The target was an ACT domain-containing protein from Baileyella intestinalis.

Target sequence: MRAIISVIGKDEIGILAKVSGLCAEKKANIVAVTQSVVEGYFSMTMIIQVEDMTCTIGELQNLLDERLPETKNRVMHEDIFYEMHRI

Starting minibinder sequence: SNREILERVLIEIAKQLEALFEKLGLNSERYLDRMEEFVEDFAEMLGVLSHRFRRRFRRILRRFRRRQ

A model of the two together, with the target as the first chain:
Amino acid sequence: MRAIISVIGKDEIGILAKVSGLCAEKKANIVAVTQSVVEGYFSMTMIIQVEDMTCTIGELQNLLDERLPETKNRVMHEDIFYEMHRI
Amino acid sequence: SNREILERVLIEIAKQLEALFEKLGLNSERYLDRMEEFVEDFAEMLGVLSHRFRRRFRRILRRFRRRQ
């Protein structure tokens, strides 16, 4: 079971450290990361494993917003494909 | 402008997602639809969602399909 984290902000080094630290704190394993800088904005997308995570996706989103108030963050559960399981 | 920069950053996030999904073996029109939803929701949150952005973004998504 996996989720996606995307982050946009100005401070590249601080962002990665804070996001990965929060993932470790909540037992979300980071599977893959890619990142780039465009026009002075740092952007990063991660895929994390959440089967052992100690908070909900909504709680993770709120914690990211609280701990990185100068960034814009979005968390999406990988099972956004759950509509297909209903068939 | 700041709006145009954020639009380009959102396109970059779409490229990041495509690359990560490809690494995981996700290969279907399904993940492109979900990528579109994710990026458009993010664009709305940032206040840059527009008809122009959607047109540009759909063009990018068509290019991802051809790479698969």

Every structure and effect described here came from computer prediction rather than measurement.

## Trial 1: Positions 16 and 24

Swapping glutamine 16 to leucine and leucine 24 to isoleucine was likely, relative to the starting design, highly detrimental to predicted binding. Both sat in the binder's first helix. Gln16 had hydrogen-bonded to the target's Ser36, Ser43 and Thr45, including backbone atoms of the last two. Leucine still packed nearby, but its hydrocarbon side chain could make none of those bonds. Ile24 kept the contact with the target's Ile47, so suspicion fell on position 16, although the pairing left that unproven.

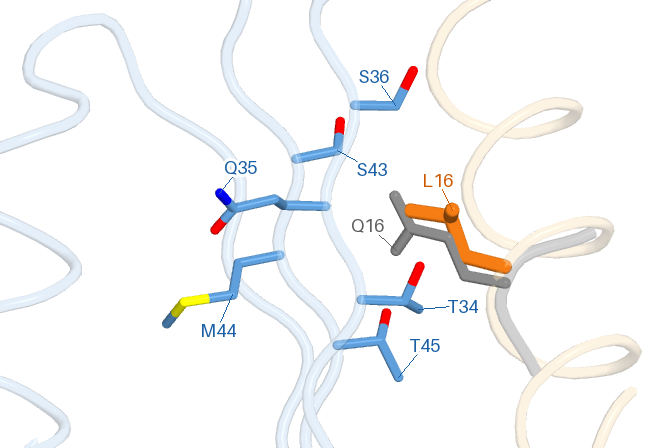
Glutamine 16 to leucine near the target's Ser36, Ser43 and Thr45, with the old side chain gray, the new one orange and target residues blue. Here and below, any dashes link polar atoms that lie close in one sampled model; a bond that most other predictions lack is treated as absent in the text.

## Trial 2: Position 38

For predicted binding, swapping phenylalanine 38 to tryptophan was harmful. This residue of the second helix lay against the target's Ser6, Arg74 and Met76. Tryptophan kept those neighbors and added Val75, but the binder's Arg8, Glu12 and Phe42 each lost some packing. The larger ring may have nudged the binder out of its fit.

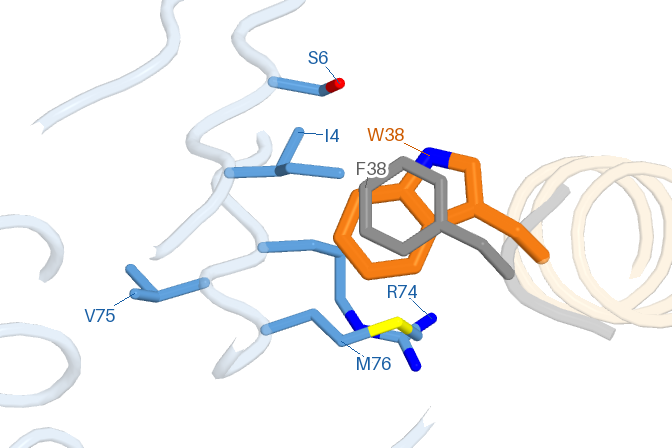
Phenylalanine 38 to tryptophan beside the target's Ser6, Arg74, Val75 and Met76.

## Trial 3: Position 46

With leucine 46 swapped to proline, predicted affinity fell sharply. Leu46, in the second helix, had rested on the target's Lys72, whereas proline made no lasting contact. Proline lacks the backbone NH that a helix uses for hydrogen bonding, so local distortion may have added to the loss. A new salt bridge from the binder's Glu44 to that lysine did not compensate.

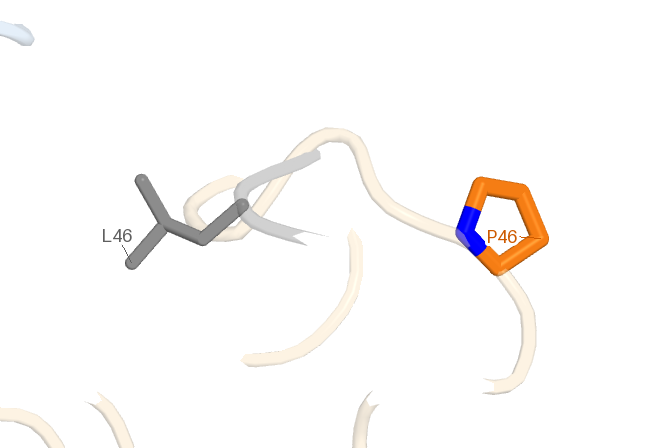
Leucine 46 to proline, with the old binder overlaid on the new pose and no target residue near enough to draw.

## Trial 4: Positions 13 and 30

Swapping isoleucine 13 to alanine and arginine 30 to valine appeared to compromise modelled binding severely. Ile13, in the first helix, had packed against the target's Ser6 and Ile8; alanine only grazed Ile8 and Ser43. The binder's Gln16 also lost part of its hold on the target's Thr45. Arg30, in the second helix, had no stable partner, and valine merely brushed the target's Phe81. Lost bulk at position 13 seemed the likelier cause.

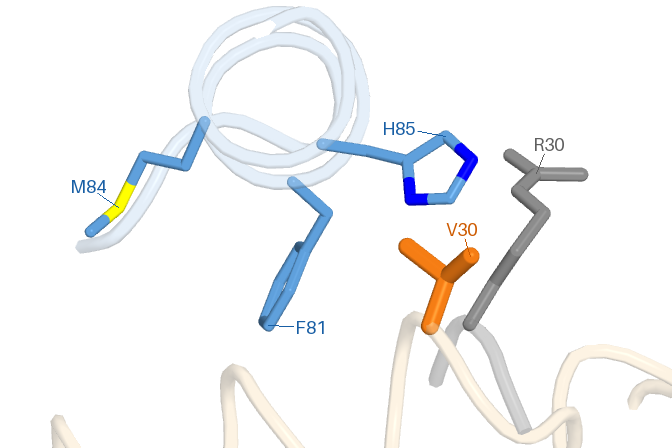
Arginine 30 to valine near the target's Phe81, Met84 and His85.

## Trial 5: Positions 12 and 42

Swapping glutamate 12 to asparagine and phenylalanine 42 to glutamate was likely very damaging to computed binding. In the first helix, Asn12 preserved the hydrogen bond to the target's Ser36 and the packing on Val38. The second helix changed more: Phe42 had spread across the target's Ser6, Ile8, Lys72, Asn73 and Arg74, while glutamate scarcely reached Ile8 and Arg74. A charged group that prefers water was probably a poor replacement for a broad ring.

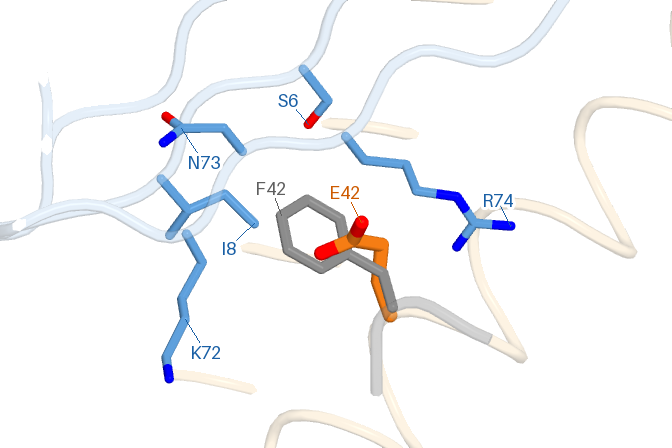
Phenylalanine 42 to glutamate beside the target's Ser6, Ile8, Lys72, Asn73 and Arg74.

## Trial 6: Positions 2 and 16

For predicted binding, swapping asparagine 2 to leucine and glutamine 16 to serine was inconsequential. At the start of the first helix, Leu2 packed on the target's Tyr41, to which asparagine had hydrogen-bonded. The short Ser16 lost glutamine's hydrogen bonds and only skimmed the target's Thr34 and Thr45. Either both swaps mattered little or they offset each other. The starting design remained the running best.

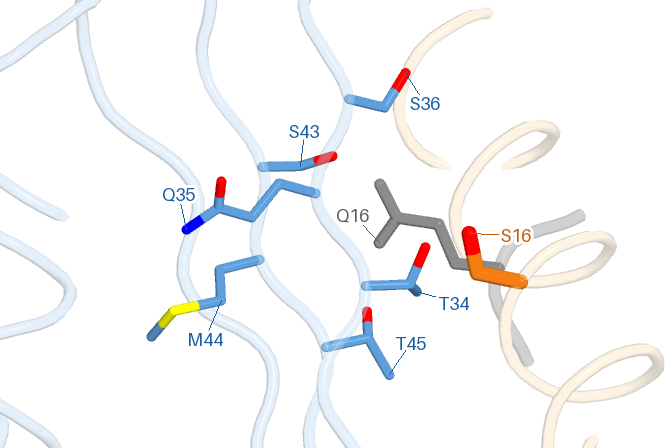
Glutamine 16 to serine near the target's Thr34, Ser36, Ser43 and Thr45.

## Trial 7: Position 16

When glutamine 16 was swapped to isoleucine, predicted affinity dropped. Isoleucine retained the packing on the target's Thr34 and Thr45 but made no hydrogen bonds, and the binder's Glu12 lost its bond to the target's Ser36. This lone swap suggested that covering a hydroxyl-rich patch with hydrocarbon was unfavorable.

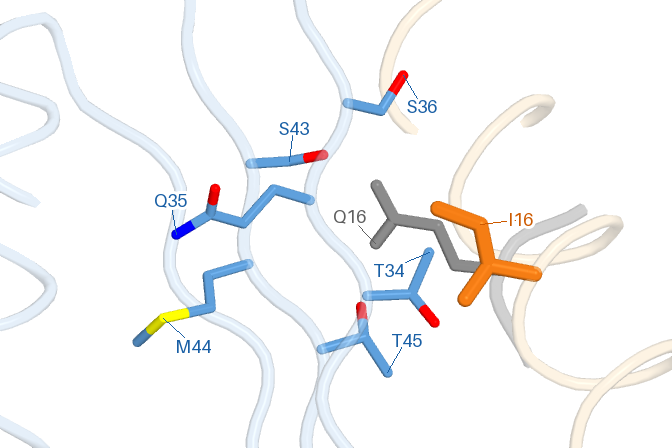
Glutamine 16 to isoleucine beside the target's Thr34, Ser36 and Thr45.

## Trial 8: Positions 30 and 42

Swapping arginine 30 to tyrosine and phenylalanine 42 to glutamate appeared to weaken modelled binding greatly. Tyr30 gained a hydrogen bond to Asp79 in a target loop, and Glu42 formed a salt bridge with the target's Arg74. However, the ring's packing on Ser6, Ile8, Lys72 and Asn73 was gone. Even a well-matched charge apparently could not replace that coverage.

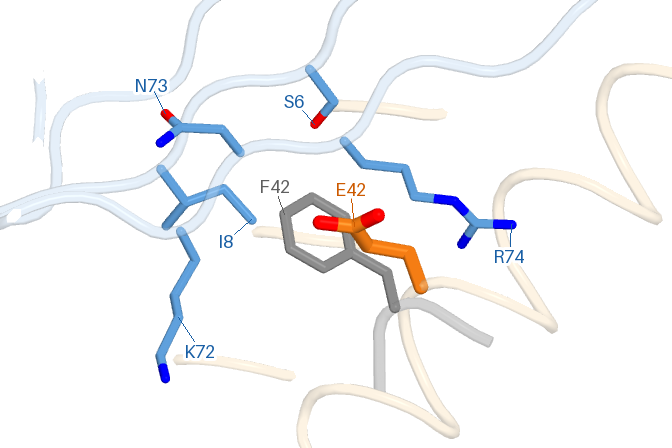
Phenylalanine 42 to glutamate near the target's Ile8, Lys72 and Arg74.

## Trial 9: Positions 10 and 13

Swapping leucine 10 to glycine and isoleucine 13 to arginine was likely very detrimental to predicted binding. Leu10 had lightly touched the target's Ile8, and Ile13 had packed on Ser6 and Ile8. The variant could not be placed reliably on the target, so there were no new contacts to read. Glycine may have loosened the first helix, or arginine may have forced a charge into a site suited to hydrocarbon.

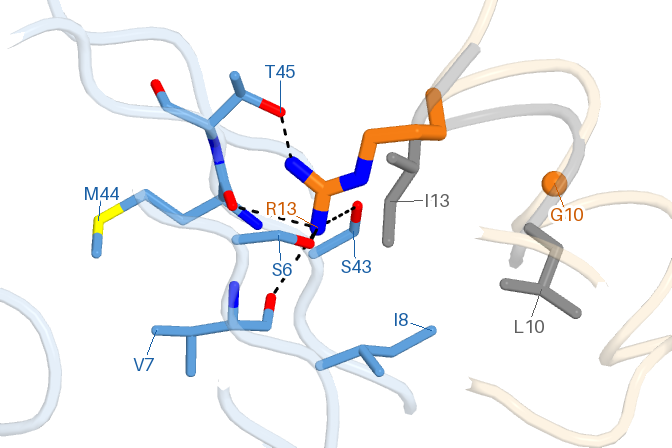
Isoleucine 13 to arginine and leucine 10 to glycine near the target's Ser6, Ile8 and Ser43.

## Trial 10: Position 2

For predicted binding, swapping asparagine 2 to leucine was beneficial, and this design became the running best. Leucine again traded a hydrogen bond for packing on the target's Tyr41, whose aromatic ring suits a nonpolar neighbor. The binder's Leu6 and Val9 lost contact with that ring, while its Arg30 and Glu37 reached the target's Ile80 and Met76. In hindsight, Ser16 had probably cancelled this gain in trial 6.

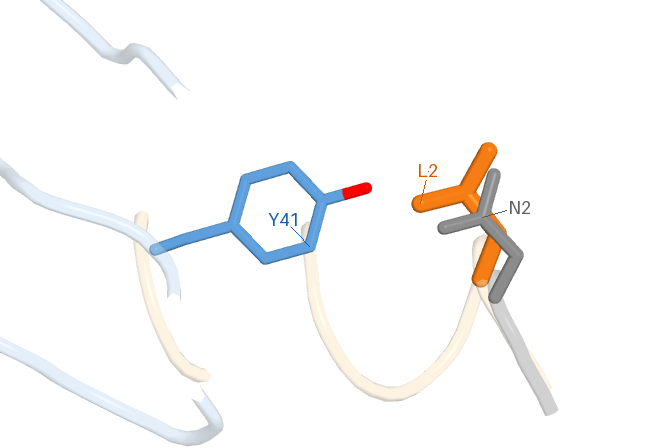
Asparagine 2 to leucine beside the target's Tyr41.

## Trial 11: Positions 37 and 42

With glutamate 37 swapped to proline and phenylalanine 42 to leucine, predicted affinity fell. Pro37 gave up glutamate's contact with the target's Met76 and may have strained the second helix. Of phenylalanine's partners on the target, Leu42 kept only Arg74. Either swap could have accounted for the decline.

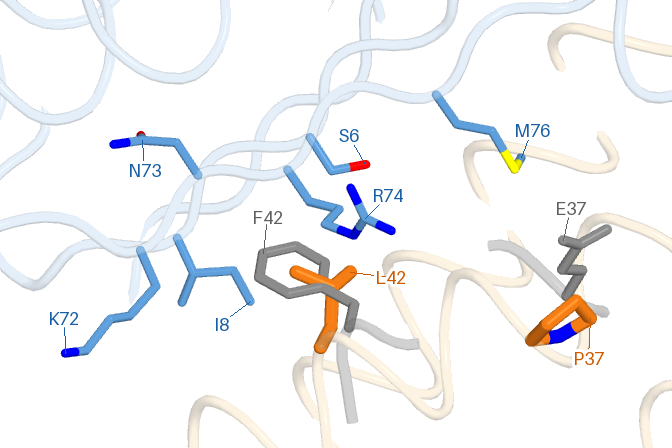
Phenylalanine 42 to leucine and glutamate 37 to proline near the target's Ile8, Arg74 and Met76.

## Trial 12: Positions 12 and 31

Swapping glutamate 12 to tyrosine and tyrosine 31 to valine appeared to compromise modelled binding. Tyr12 still lay against the target's Ser36 and Val38, but both it and the binder's Gln16 lacked the former hydrogen bonds to Ser36. In the second helix, the small Val31 hardly reached the target's Glu78, on which tyrosine had packed. The two losses could not be weighed separately.

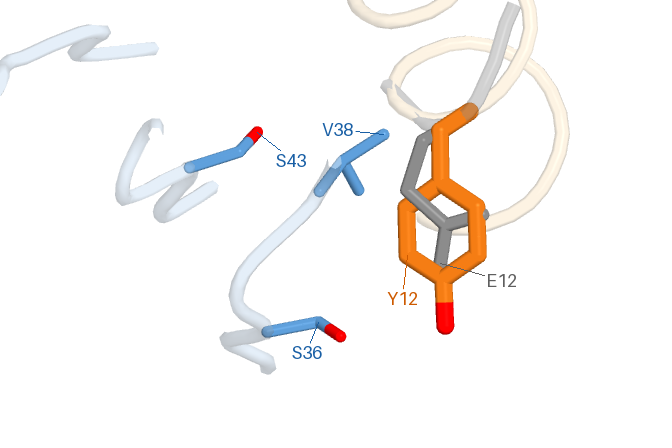
Glutamate 12 to tyrosine beside the target's Ser36, Val38 and Ser43.

## Trial 13: Position 24

Swapping leucine 24 to methionine was likely detrimental to predicted binding, relative to the running best. There, Leu24 sat against the target's Val31 and Ile47. Methionine kept Ile47 but left Val31 for Arg2. Although both side chains are nonpolar, compact, branched leucine seemed to fit this hydrophobic patch better than a longer, more flexible chain.

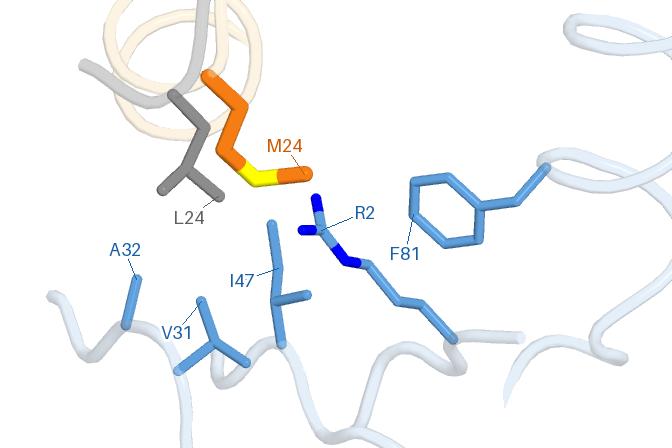
Leucine 24 to methionine near the target's Arg2, Val31 and Ile47.

## Trial 14: Positions 10 and 37

For computed binding, swapping leucine 10 to phenylalanine and glutamate 37 to histidine made little difference, and neither was kept. Phe10 packed on the target's Ile8, which leucine had only brushed, and His37 preserved the contact with Met76. Meanwhile, the binder's Ile13 lost the target's Ser6, and its Arg30 lost Ile80. Gains and losses may simply have balanced.

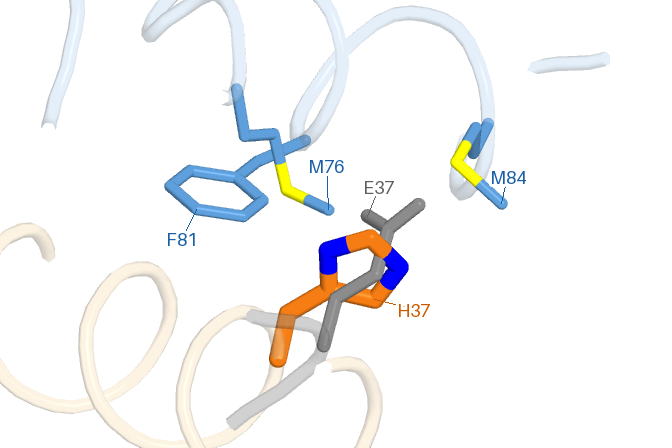
Glutamate 37 to histidine near the target's Met76, Phe81 and Met84.

## Trial 15: Position 16

When glutamine 16 was swapped to lysine, predicted affinity held, and the running best stayed unchanged. Lysine packed only on the target's Thr34 and made none of glutamine's hydrogen bonds, so those bonds were apparently dispensable here. A flexible side chain with a water-loving tip may have suited this polar patch better than isoleucine did. A new salt bridge between the binder's Arg30 and the target's Asp79 may also have compensated.

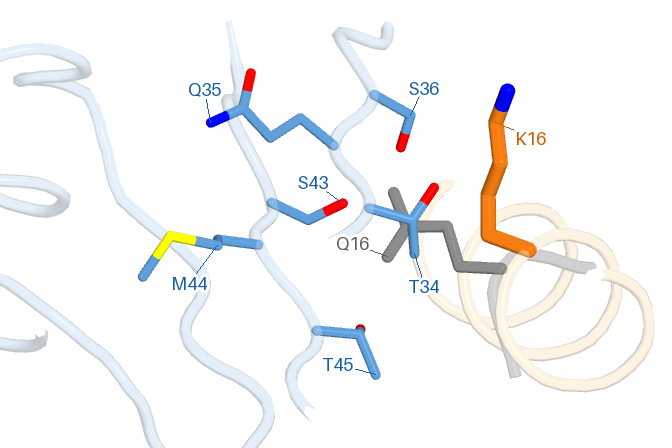
Glutamine 16 to lysine near the target's Thr34, Ser36, Ser43 and Thr45.

## Trial 16: Positions 21 and 37

Swapping phenylalanine 21 to tyrosine and glutamate 37 to leucine appeared to boost modelled binding, and both joined Leu2 in the running best. In the first helix, Tyr21 kept phenylalanine's packing on the target's Ile47 and also reached Glu78, to which its hydroxyl could hydrogen-bond. Leu37 lay on the target's Met76 and now Ile80, both natural partners for a nonpolar side chain. Neither swap was tried alone, so the credit belonged to the pair.

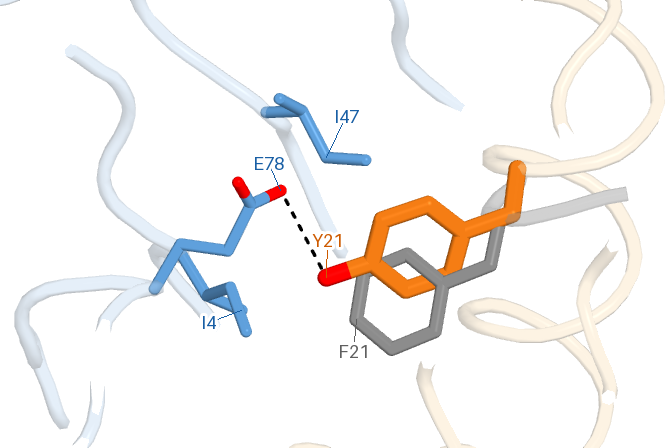
Phenylalanine 21 to tyrosine beside the target's Ile4, Ile47 and Glu78.

## Trial 17: Positions 24 and 33

Swapping leucine 24 to lysine and aspartate 33 to phenylalanine was likely far worse for predicted binding than the running best. Leu24 had by then covered the target's Val31, Ala32 and Ile47. Lysine abandoned that patch and brought its positive charge close to the target's Arg2, probably causing repulsion. In the second helix, Asp33 had only grazed the target's Ile80 and phenylalanine found no stable partner, making position 24 the stronger suspect.

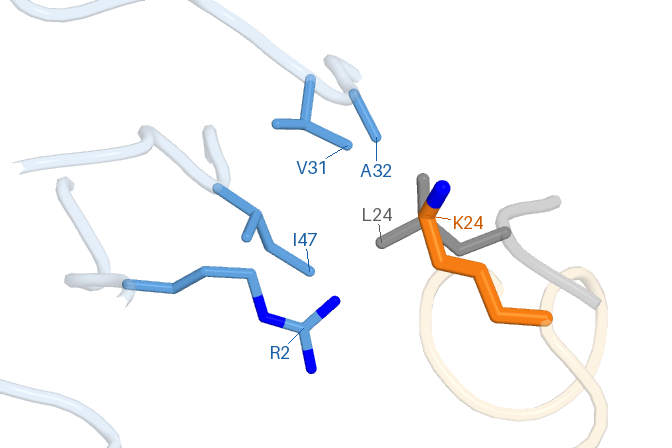
Leucine 24 to lysine near the target's Arg2, Val31, Ala32 and Ile47.

## Trial 18: Positions 38 and 42

For predicted binding, swapping phenylalanine 38 to methionine and phenylalanine 42 to glutamate was very harmful. Met38 kept the target's Ile4 and Met76 but lost Ser6 and Arg74. Glu42 replaced all of its predecessor's packing with a hydrogen bond to the target's Ser6. Removing both rings, a helical turn apart, probably took away much of the second helix's grip.

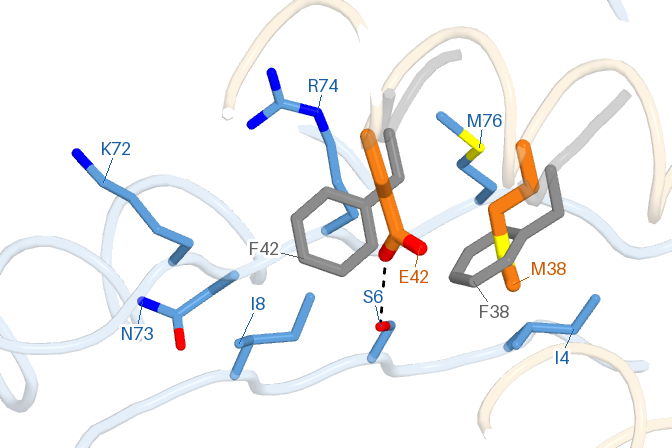
Phenylalanine 38 to methionine and phenylalanine 42 to glutamate near the target's Ile4, Ser6, Arg74 and Met76.

## Trial 19: Position 42

With phenylalanine 42 swapped to leucine, predicted affinity fell. As in trial 11, leucine touched the target's Arg74 but lost Ser6, Ile8, Lys72 and Asn73. Made alone, this swap indicated that being nonpolar was not enough: the site seemed to need the reach and flat face of the ring.

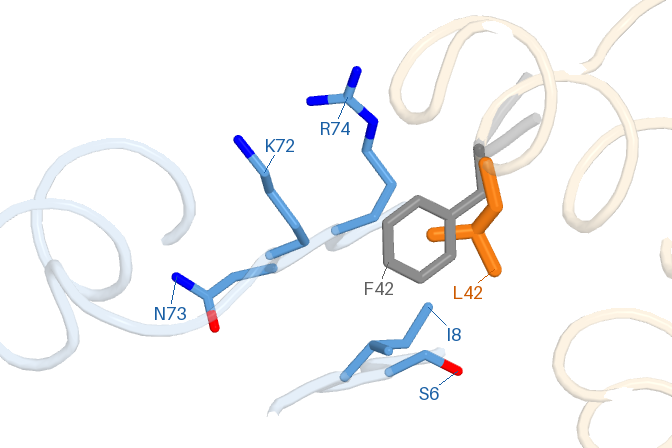
Phenylalanine 42 to leucine beside the target's Ser6, Ile8, Lys72, Asn73 and Arg74.

## What the predictions favored

The best design overall came from trial 16 and carried asparagine 2 to leucine, phenylalanine 21 to tyrosine and glutamate 37 to leucine. Its predicted binding was far better than that of the starting design, and its interface was modelled with confidence.

Final sequence: SLREILERVLIEIAKQLEALYEKLGLNSERYLDRMELFVEDFAEMLGVLSHRFRRRFRRILRRFRRRQ

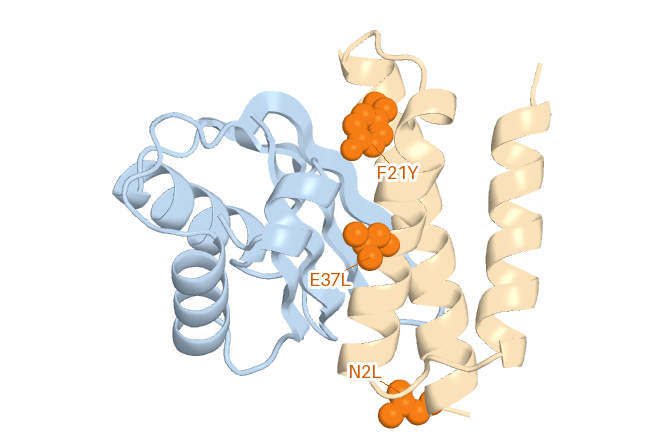
The final complex, with the target pale blue, the binder pale orange and the side chains that differ from the start as orange spheres.

The predictions favored two helices laying well-fitted nonpolar side chains across the target's strands. In the binder's second helix, that meant phenylalanines at 38 and 42, covering the target around Ser6, Ile8, Arg74 and Met76. In the first, it meant leucine at 24 against the target's Val31, Ala32 and Ile47, and probably isoleucine at 13 against Ile8. The binder's Leu17 and Leu20 also packed on these strands but were never varied.

The target's patch of Ser36, Ser43 and Thr45 seemed to prefer a long polar side chain at binder position 16, either glutamine or lysine, with Glu12 bonding to Ser36 alongside. The predicted gains came from leucine at 2 against the target's Tyr41, and from tyrosine at 21 together with leucine at 37, reaching the target's Glu78, Met76 and Ile80.

The predictions argued against isoleucine at 16, methionine at 24, tryptophan at 38, leucine at 42 and proline at 46. Paired swaps also warned against glutamate at 42, a small or charged residue at 13, and a positive charge at 24 beside the target's Arg2.